# Reading a Minibinder Interface: Rhodanese Domain-Containing Protein

Target, the bacterial rhodanese domain-containing protein: MRSILDAKTPVAVVDARTAQYDDGKRISGAISLPADSSTEAIEKALPDKNQLVVTYCSNLKCPASKILSEKLIEMGYKNVLKYPDGLEGWLQAGQPAAEASKPM

Starting binder: PEEEVLELIKELKKYLKHPEVAKELRRLFRKAVREAKKKGVDVEEVMENFYTHLYYTVEVMKSGGESNNEPEMAKNLANYLEKRFGLDLS

Backbone model:
């Protein structure tokens, strides 16, 4: 099995943290898509509404991933998962993370 | 690769509210592999796409997360694979 995150991944993992709370560390392969993004920005980042989208933010107490997931569902995205444990839970589970150096 | 996908569907079934979805996913996976071979599409890439969908779904559900549309999970994945690879999975 090839690395899940090395190729054209069918899953969009999106970090819903707004820039104020985004320290640049992400679930490996994830992109920034802040919960306050416009519908135009969302559609540009996620052009296929059939693609699986996983939203997350820092932890269970962070509301941004829920806000983004609800907006995606309202916009017609067919397959949305909200990862409630967020980046903290992902790291505690020993899963891979990356430090992003890209502008948001 | 086929074995890993089938094992992951088995793991997913533990978290499903609609356990019939596991059967639907297995049928879809076997059909997707068959159609990819028939059309000359990269079978390994189709299997990786399938595996990746299941992997993230399992991780989210283990964390207590929810799918927005669990009963249609296989249909949504089929639509994605049809678009991505040009397969006929109806």

Every complex described here is a computed model, and every binding outcome is a prediction drawn from such models, not a measurement.

## Design 1

Does p.Glu4Gln/p.Tyr56Lys make the starting binder stick better to the target?

No, it is predicted to make binding worse, so the starting binder remains the best design so far. Tyr56, on the binder's helix 3, lies against the target's Leu5, Val11, Val13 and Trp90. Lys56 keeps the two valines and reaches Leu52 and Val54, but loses Leu5 and Trp90. Glu4, on helix 1, is only marginally near the target's Met1, and Gln4 has no lasting contact. A likely reason is that a charged side chain suits this greasy patch less well than an aromatic one, though the edits are tested together.

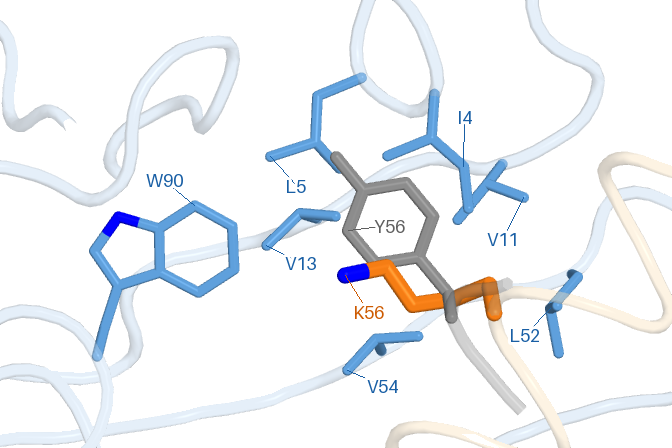
Close-up of p.Tyr56Lys, with the old side chain in gray, the new one in orange and target residues including Val11, Val13 and Trp90 in blue. Here and below, any dashes link polar atoms that lie close in one sampled model; the discussion ignores those that don't recur across predictions.

## Design 2

Which better describes p.Tyr51Val/p.Ser63Arg: a stronger binder than the best design so far, or a weaker one?

Neither; it is predicted to bind about equally well, and the edits are not kept. Both positions are on helix 3. Tyr51 touches the target's Met1 and Ile4, and Val51 holds neither. Ser63 sits against Tyr83, Pro84 and Asp85, and its side chain hydrogen-bonds to both the side chain and the backbone of Asp85. Arg63 keeps only Tyr83. The contacts don't explain why so much can go at so little predicted cost.

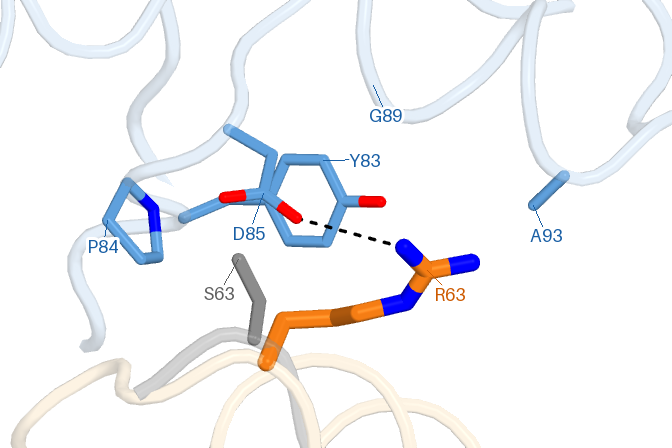
Close-up of p.Ser63Arg, with the target's Tyr83, Pro84 and Asp85 among the residues drawn.

## Design 3

What happens to binding when p.Glu44Lys is introduced into the best design so far?

Binding is predicted to stay put, and the edit is not carried forward. Residue 44 is on helix 3, and neither the original glutamate nor the new lysine makes a lasting contact with the target. The charge reversal therefore has little to act on directly. Elsewhere in the model, the binder's Tyr51 loses Met1 and Ile4, the same contacts that vanish in Design 2. They may contribute little.

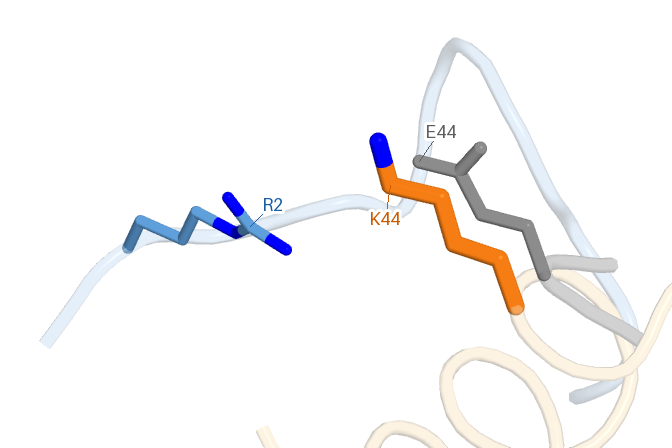
Close-up of p.Glu44Lys, with the target's Arg2 drawn.

## Design 4

How would you categorise p.Glu66Asp/p.Lys83Phe: affinity-enhancing, affinity-reducing or affinity-neutral?

Affinity-reducing, according to the prediction; the starting binder still leads. Lys83, on helix 4, forms a salt bridge with the target's Asp48. Phe83 still rests against Asp48 but has no charge to pair with it. Glu66, in the loop before helix 4, is at the edge of contact, as is Asp66. The binder's Asn68 also loses its backbone-to-backbone hydrogen bond with Val80, and Thr57 loses Leu81. Swapping a paired charge for a greasy ring beside an acid is a plausible cause, but the glutamate edit can't be ruled out.

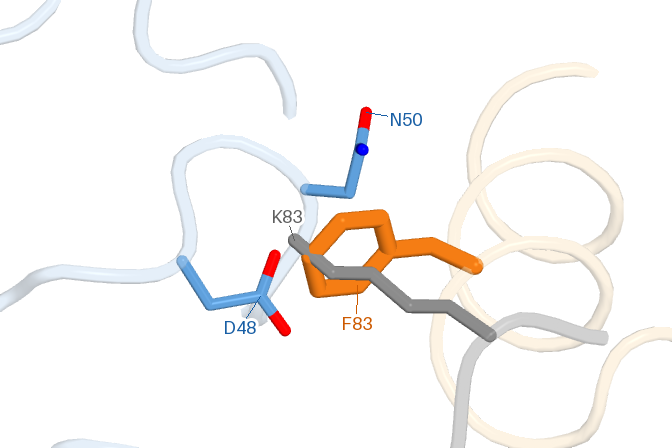
Close-up of p.Lys83Phe, with the target's Asp48 and Asn50 drawn.

## Design 5

Does p.Glu44Pro/p.Lys83Asp reduce the binder's affinity for the target?

No, affinity is predicted to hold steady, and neither edit is kept. Residue 44 has no lasting target contact as glutamate or as proline. At position 83, the salt bridge with the target's Asp48 disappears and Asp83 places a like charge nearby, which should be unfavorable. However, Asp83 also hydrogen-bonds to the target's Asn50. That new bond may offset the lost one, and the salt bridge does not look indispensable.

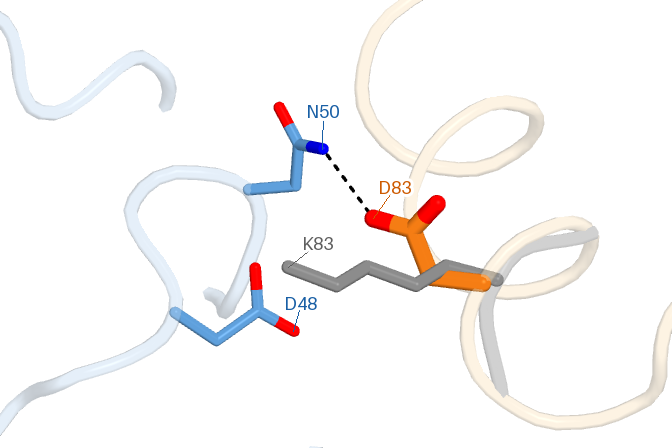
Close-up of p.Lys83Asp, with the target's Asp48 and Asn50 drawn.

## Design 6

Does p.Val60Ala/p.Tyr80Trp make the binder stick better to the target?

Yes, it is predicted to improve binding, and both edits are carried forward in the new best design so far. On helix 3, Val60 touches the target's Val54, Leu81 and Tyr83; the smaller Ala60 keeps only Leu81. On helix 4, Tyr80 lies against Pro10, Asn50 and Gln51, while Trp80 covers Thr9, Pro10 and Gln51. The binder's Asn68 side chain gains a hydrogen bond to the backbone of Tyr77, and Arg84 reaches Lys8. The larger aromatic surface of tryptophan may help, but this pair cannot show which edit matters.

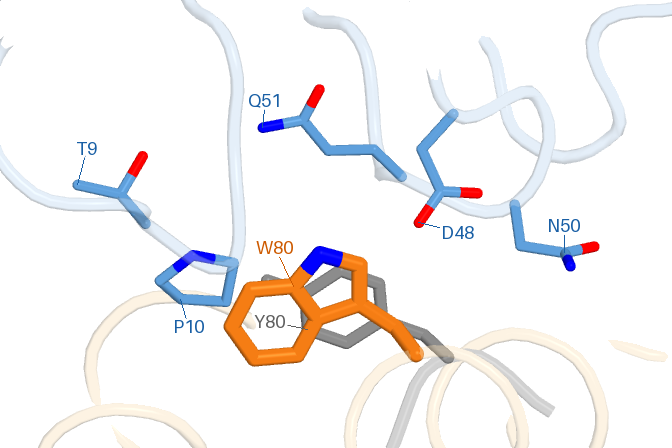
Close-up of p.Tyr80Trp, with target residues including Thr9, Pro10 and Gln51 drawn.

## Design 7

Which better describes p.His53Tyr: a stronger binder than the best design so far, or a weaker one?

A stronger binder, by prediction, and Tyr53 is carried forward. On helix 3, His53 lies against the target's Pro10 and Leu52. Tyr53 keeps both, adds Val11 and hydrogen-bonds to Asn79. The binder's Ser67 also gains a hydrogen bond to Asn79, while Thr52 loses Pro10. Because this is a single edit, the predicted gain belongs to it. A larger aromatic ring probably suits this mostly nonpolar spot.

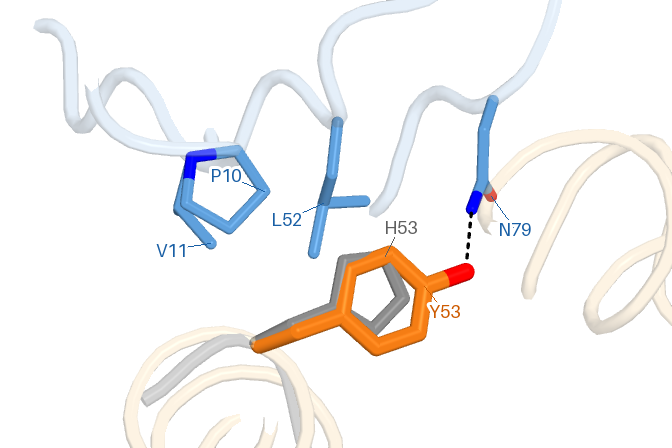
Close-up of p.His53Tyr, with the target's Pro10, Val11, Leu52 and Asn79 drawn.

## Design 8

What happens to binding when p.Tyr56Met/p.Ala60Val is introduced?

Binding is predicted to drop sharply, so Design 7 stays the best so far. Both residues are on helix 3. Met56 keeps the target's Val11 and Trp90, swaps Val13 for Val54, and has no aromatic ring. Val60 regains Val54 and Tyr83 alongside Leu81. Meanwhile the binder's Ser63 loses its hydrogen bonds to Asp85, and Ser67 loses Asn79. The extra nonpolar contacts do not pay off, perhaps because polar ones nearby are lost, but the two edits can't be separated.

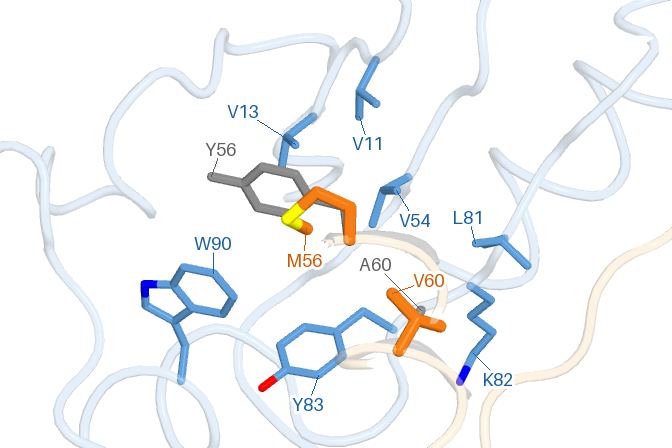
Close-up of p.Tyr56Met/p.Ala60Val, with target residues including Val11, Val54, Leu81 and Trp90 drawn.

## Design 9

How would you categorise p.Ala60Met: affinity-enhancing, affinity-reducing or affinity-neutral?

Strongly affinity-reducing, by prediction, and Ala60 stays. Ala60 touches only the target's Leu81, whereas Met60 also reaches Val54, Tyr83 and Trp90. Yet the binder's Thr57 loses Leu81, and Ser63 loses its hydrogen bonds to Asp85. The Tyr56 side chain does gain one to the backbone of Ser28. This single edit isolates the position: the longer side chain makes more contacts of its own, but its bulk probably disturbs its neighbors.

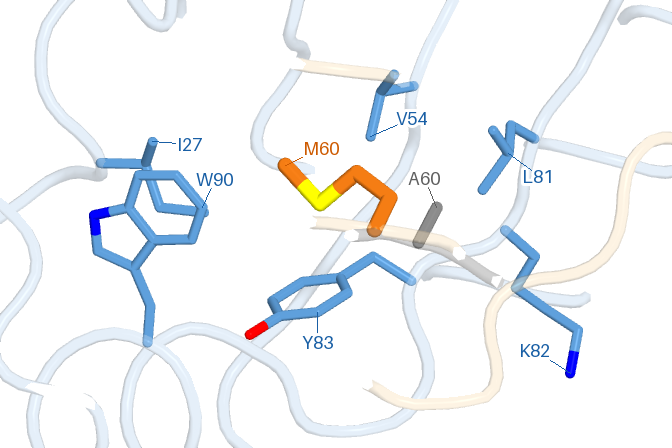
Close-up of p.Ala60Met, with target residues including Val54, Leu81, Tyr83 and Trp90 drawn.

## Design 10

Does p.Tyr55Leu/p.Ala60Trp reduce the binder's affinity for the target?

Yes, affinity is predicted to fall by a large margin, and neither edit is kept. Both positions are on helix 3. Before the change, Tyr55 hydrogen-bonds to the target's Gln95 and Ala60 touches Leu81. The model does not place either new side chain reliably, so their contacts can't be read. Leucine cannot replace the tyrosine's side-chain hydrogen bond, and tryptophan is far bulkier than alanine; either change could contribute.

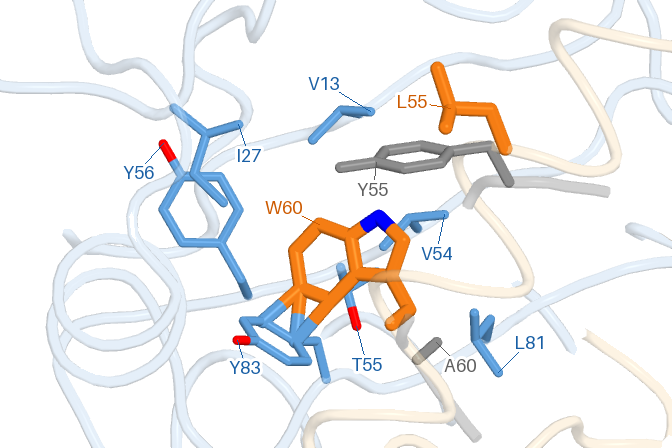
Close-up of p.Tyr55Leu/p.Ala60Trp, with target residues including Val54, Leu81 and Tyr83 drawn.

## Design 11

Does p.Thr52Gln/p.Tyr53Lys make the binder stick better to the target?

No, it is predicted to make binding much worse, so the best design so far is unchanged. On helix 3, Thr52 is only marginally near the target's Ile4, Leu5 and Val11, while Gln52 settles against Pro10. Lys53 keeps Pro10 and Leu52, and its side chain hydrogen-bonds to the backbone of Pro10, but it loses Val11 and Asn79. The binder's Ser67 loses Asn79 too. A charged chain probably replaces the tyrosine ring poorly here, although Gln52 may share the blame.

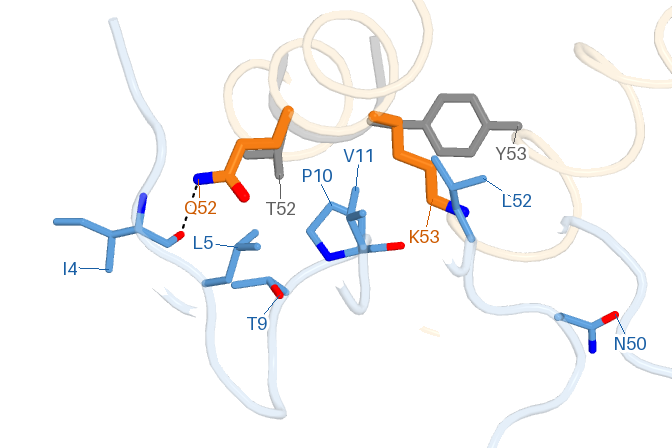
Close-up of p.Thr52Gln/p.Tyr53Lys, with target residues including Pro10, Val11 and Leu52 drawn.

## Design 12

Which better describes p.Ser67Pro/p.Leu77Phe: a stronger binder than the best design so far, or a weaker one?

A stronger binder, by prediction, and both edits are carried forward. In the loop before helix 4, Ser67 gives up its hydrogen bond to the target's Asn79, and Pro67 rests on Leu81 instead. On helix 4, Leu77 is only marginally near Pro10, while Phe77 makes firm contact with it. The binder's Thr52 regains Pro10, and the Arg84 side chain hydrogen-bonds to the backbone of Lys8, though Tyr53 loses Asn79. Added nonpolar contact may explain the gain, but the edits' shares are unknown.

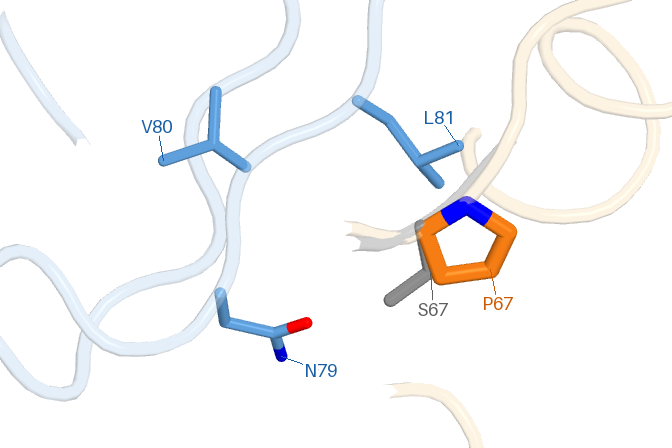
Close-up of p.Ser67Pro, with the target's Asn79, Val80 and Leu81 drawn.

## Design 13

What happens to binding when p.Trp80Gln is introduced?

Binding is predicted to decrease, so Trp80 stays. On helix 4, Trp80 spans the target's Lys8, Thr9, Pro10, Asn50 and Gln51; Gln80 keeps only Pro10. The binder's Asn76 also loses its side-chain hydrogen bond to the backbone of Lys78, and Arg84 loses Lys8. With only one edit, the result points to the tryptophan itself, whose broad aromatic surface glutamine probably cannot replace.

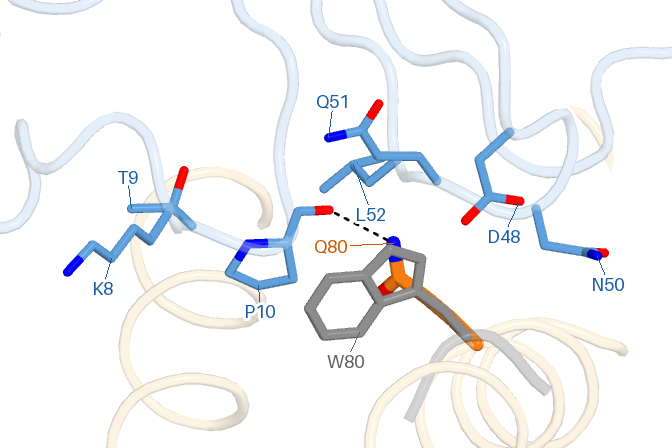
Close-up of p.Trp80Gln, with target residues including Lys8, Thr9, Pro10 and Gln51 drawn.

## Design 14

How would you categorise p.Glu59Phe/p.Ala60Val: affinity-enhancing, affinity-reducing or affinity-neutral?

Affinity-reducing, by prediction, and neither edit is kept. On helix 3, Glu59 hydrogen-bonds to the target's Gln95, while Phe59 spreads over Tyr83, Trp90, Ala93 and Gln95. Val60 adds Val54 and Tyr83 to Leu81. Against these gains, the binder's Ser63 loses all contact with Asp85. Added bulk may again disturb neighboring contacts, but the pair does not show which residue is responsible.

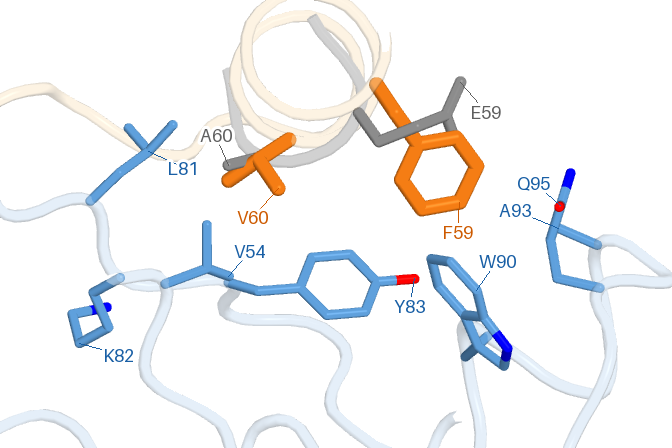
Close-up of p.Glu59Phe/p.Ala60Val, with target residues including Val54, Tyr83, Trp90 and Gln95 drawn.

## Design 15

Does p.Glu66Gln reduce the binder's affinity for the target?

No, affinity is predicted to stay about the same, and the edit is not carried forward. Residue 66, in the loop before helix 4, is at the fringe of the target's Val80 and Leu81 both before and after. Glutamine removes the negative charge but is similar in size, and the charge seems to do little here.

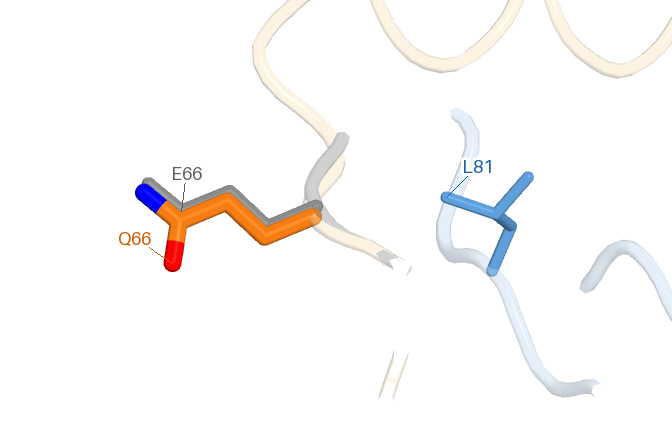
Close-up of p.Glu66Gln, with the target's Leu81 drawn.

## Design 16

Does p.Tyr55Met/p.Phe77Leu make the binder stick better to the target?

No, it is predicted to make binding worse, and Design 12 remains the best so far. Tyr55 loses its hydrogen bond to the target's Gln95 when it becomes methionine, and Leu77 lacks the hold that Phe77 has on Pro10. New hydrogen bonds from Tyr53 to Asn79 and from Trp80 to Asp48 do not rescue the prediction. Losing two direct contacts is a reasonable explanation, with the shares unresolved.

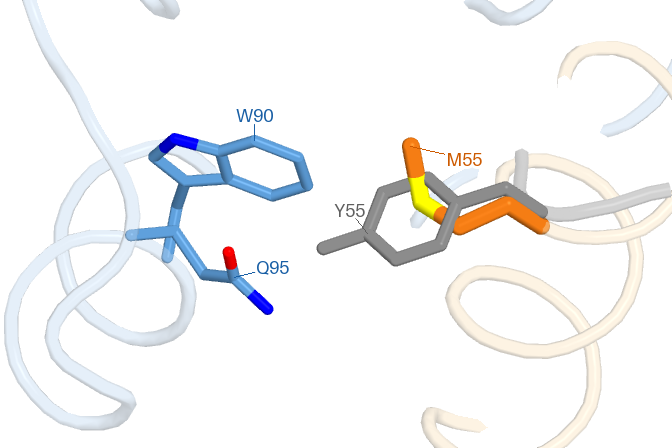
Close-up of p.Tyr55Met, with the target's Trp90 and Gln95 drawn.

## Design 17

Which better describes p.Tyr53Phe/p.Glu59Ala: a stronger binder than the best design so far, or a weaker one?

Neither; it is predicted to bind equivalently, and the edits are not kept. In the current best, Tyr53 touches only the target's Leu52, and Phe53 does the same without the hydroxyl. Glu59 loses its hydrogen bond to Gln95, leaving Ala59 at the margin of Tyr83 and Trp90. Keeping the aromatic ring probably matters more than keeping the hydroxyl, unless the two edits offset each other.

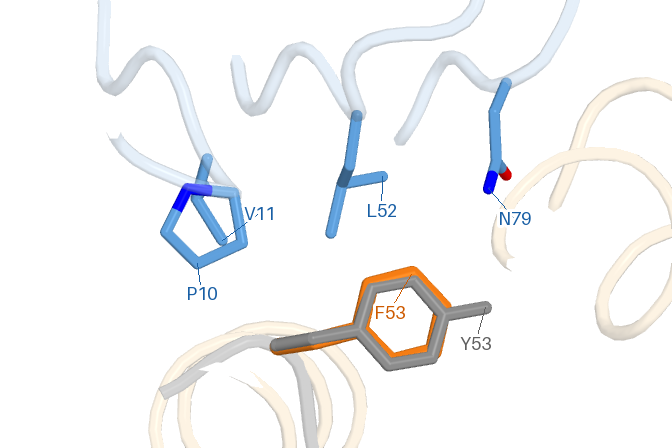
Close-up of p.Tyr53Phe, with the target's Pro10, Val11, Leu52 and Asn79 drawn.

## The best design and its lessons

Design 12 is the overall best, predicted to bind far better than the starting binder. It carries p.His53Tyr/p.Val60Ala/p.Ser67Pro/p.Leu77Phe/p.Tyr80Trp.

Final binder: PEEEVLELIKELKKYLKHPEVAKELRRLFRKAVREAKKKGVDVEEVMENFYTYLYYTVEAMKSGGEPNNEPEMAKNFANWLEKRFGLDLS

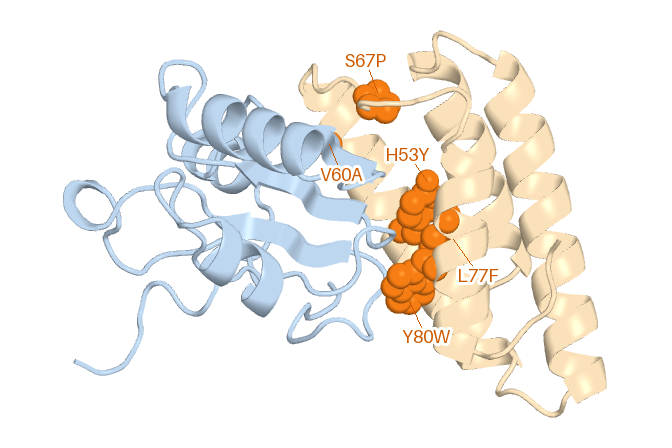
The whole final complex, with the target in pale blue, the binder in pale orange and the side chains that differ from the start as orange spheres.

What does this target want from a binder? The predictions favor aromatic side chains on two helices. On helix 3, position 53 wants a ring near the target's Leu52: tyrosine beats histidine, and phenylalanine appears to serve as well. Tyr56 is best left alone beside Val11, Val13 and Trp90, since lysine and methionine both appear in weaker pairs. On helix 4, Trp80 covers the patch from Lys8 to Pro10 and Asn50 to Gln51, and glutamine is a poor substitute. Phe77 against Pro10 and Pro67 against Leu81 look useful, but they arrive together.

Position 60 favors a small side chain. Methionine alone is predicted to be much worse than alanine, and valine and tryptophan appear only in losing pairs once alanine is in place. More contacts at one residue do not guarantee a better interface.

Polar contacts need individual judgment. Tyr55's bond to Gln95 seems worth keeping, though both edits there come with partners. The Ser63 bonds to Asp85 disappear in several weaker designs, yet Design 2 loses them at no predicted cost. Position 83 tolerates lysine or aspartate near Asp48, while phenylalanine is doubtful. Positions 44 and 66 offer little to gain in the versions tried.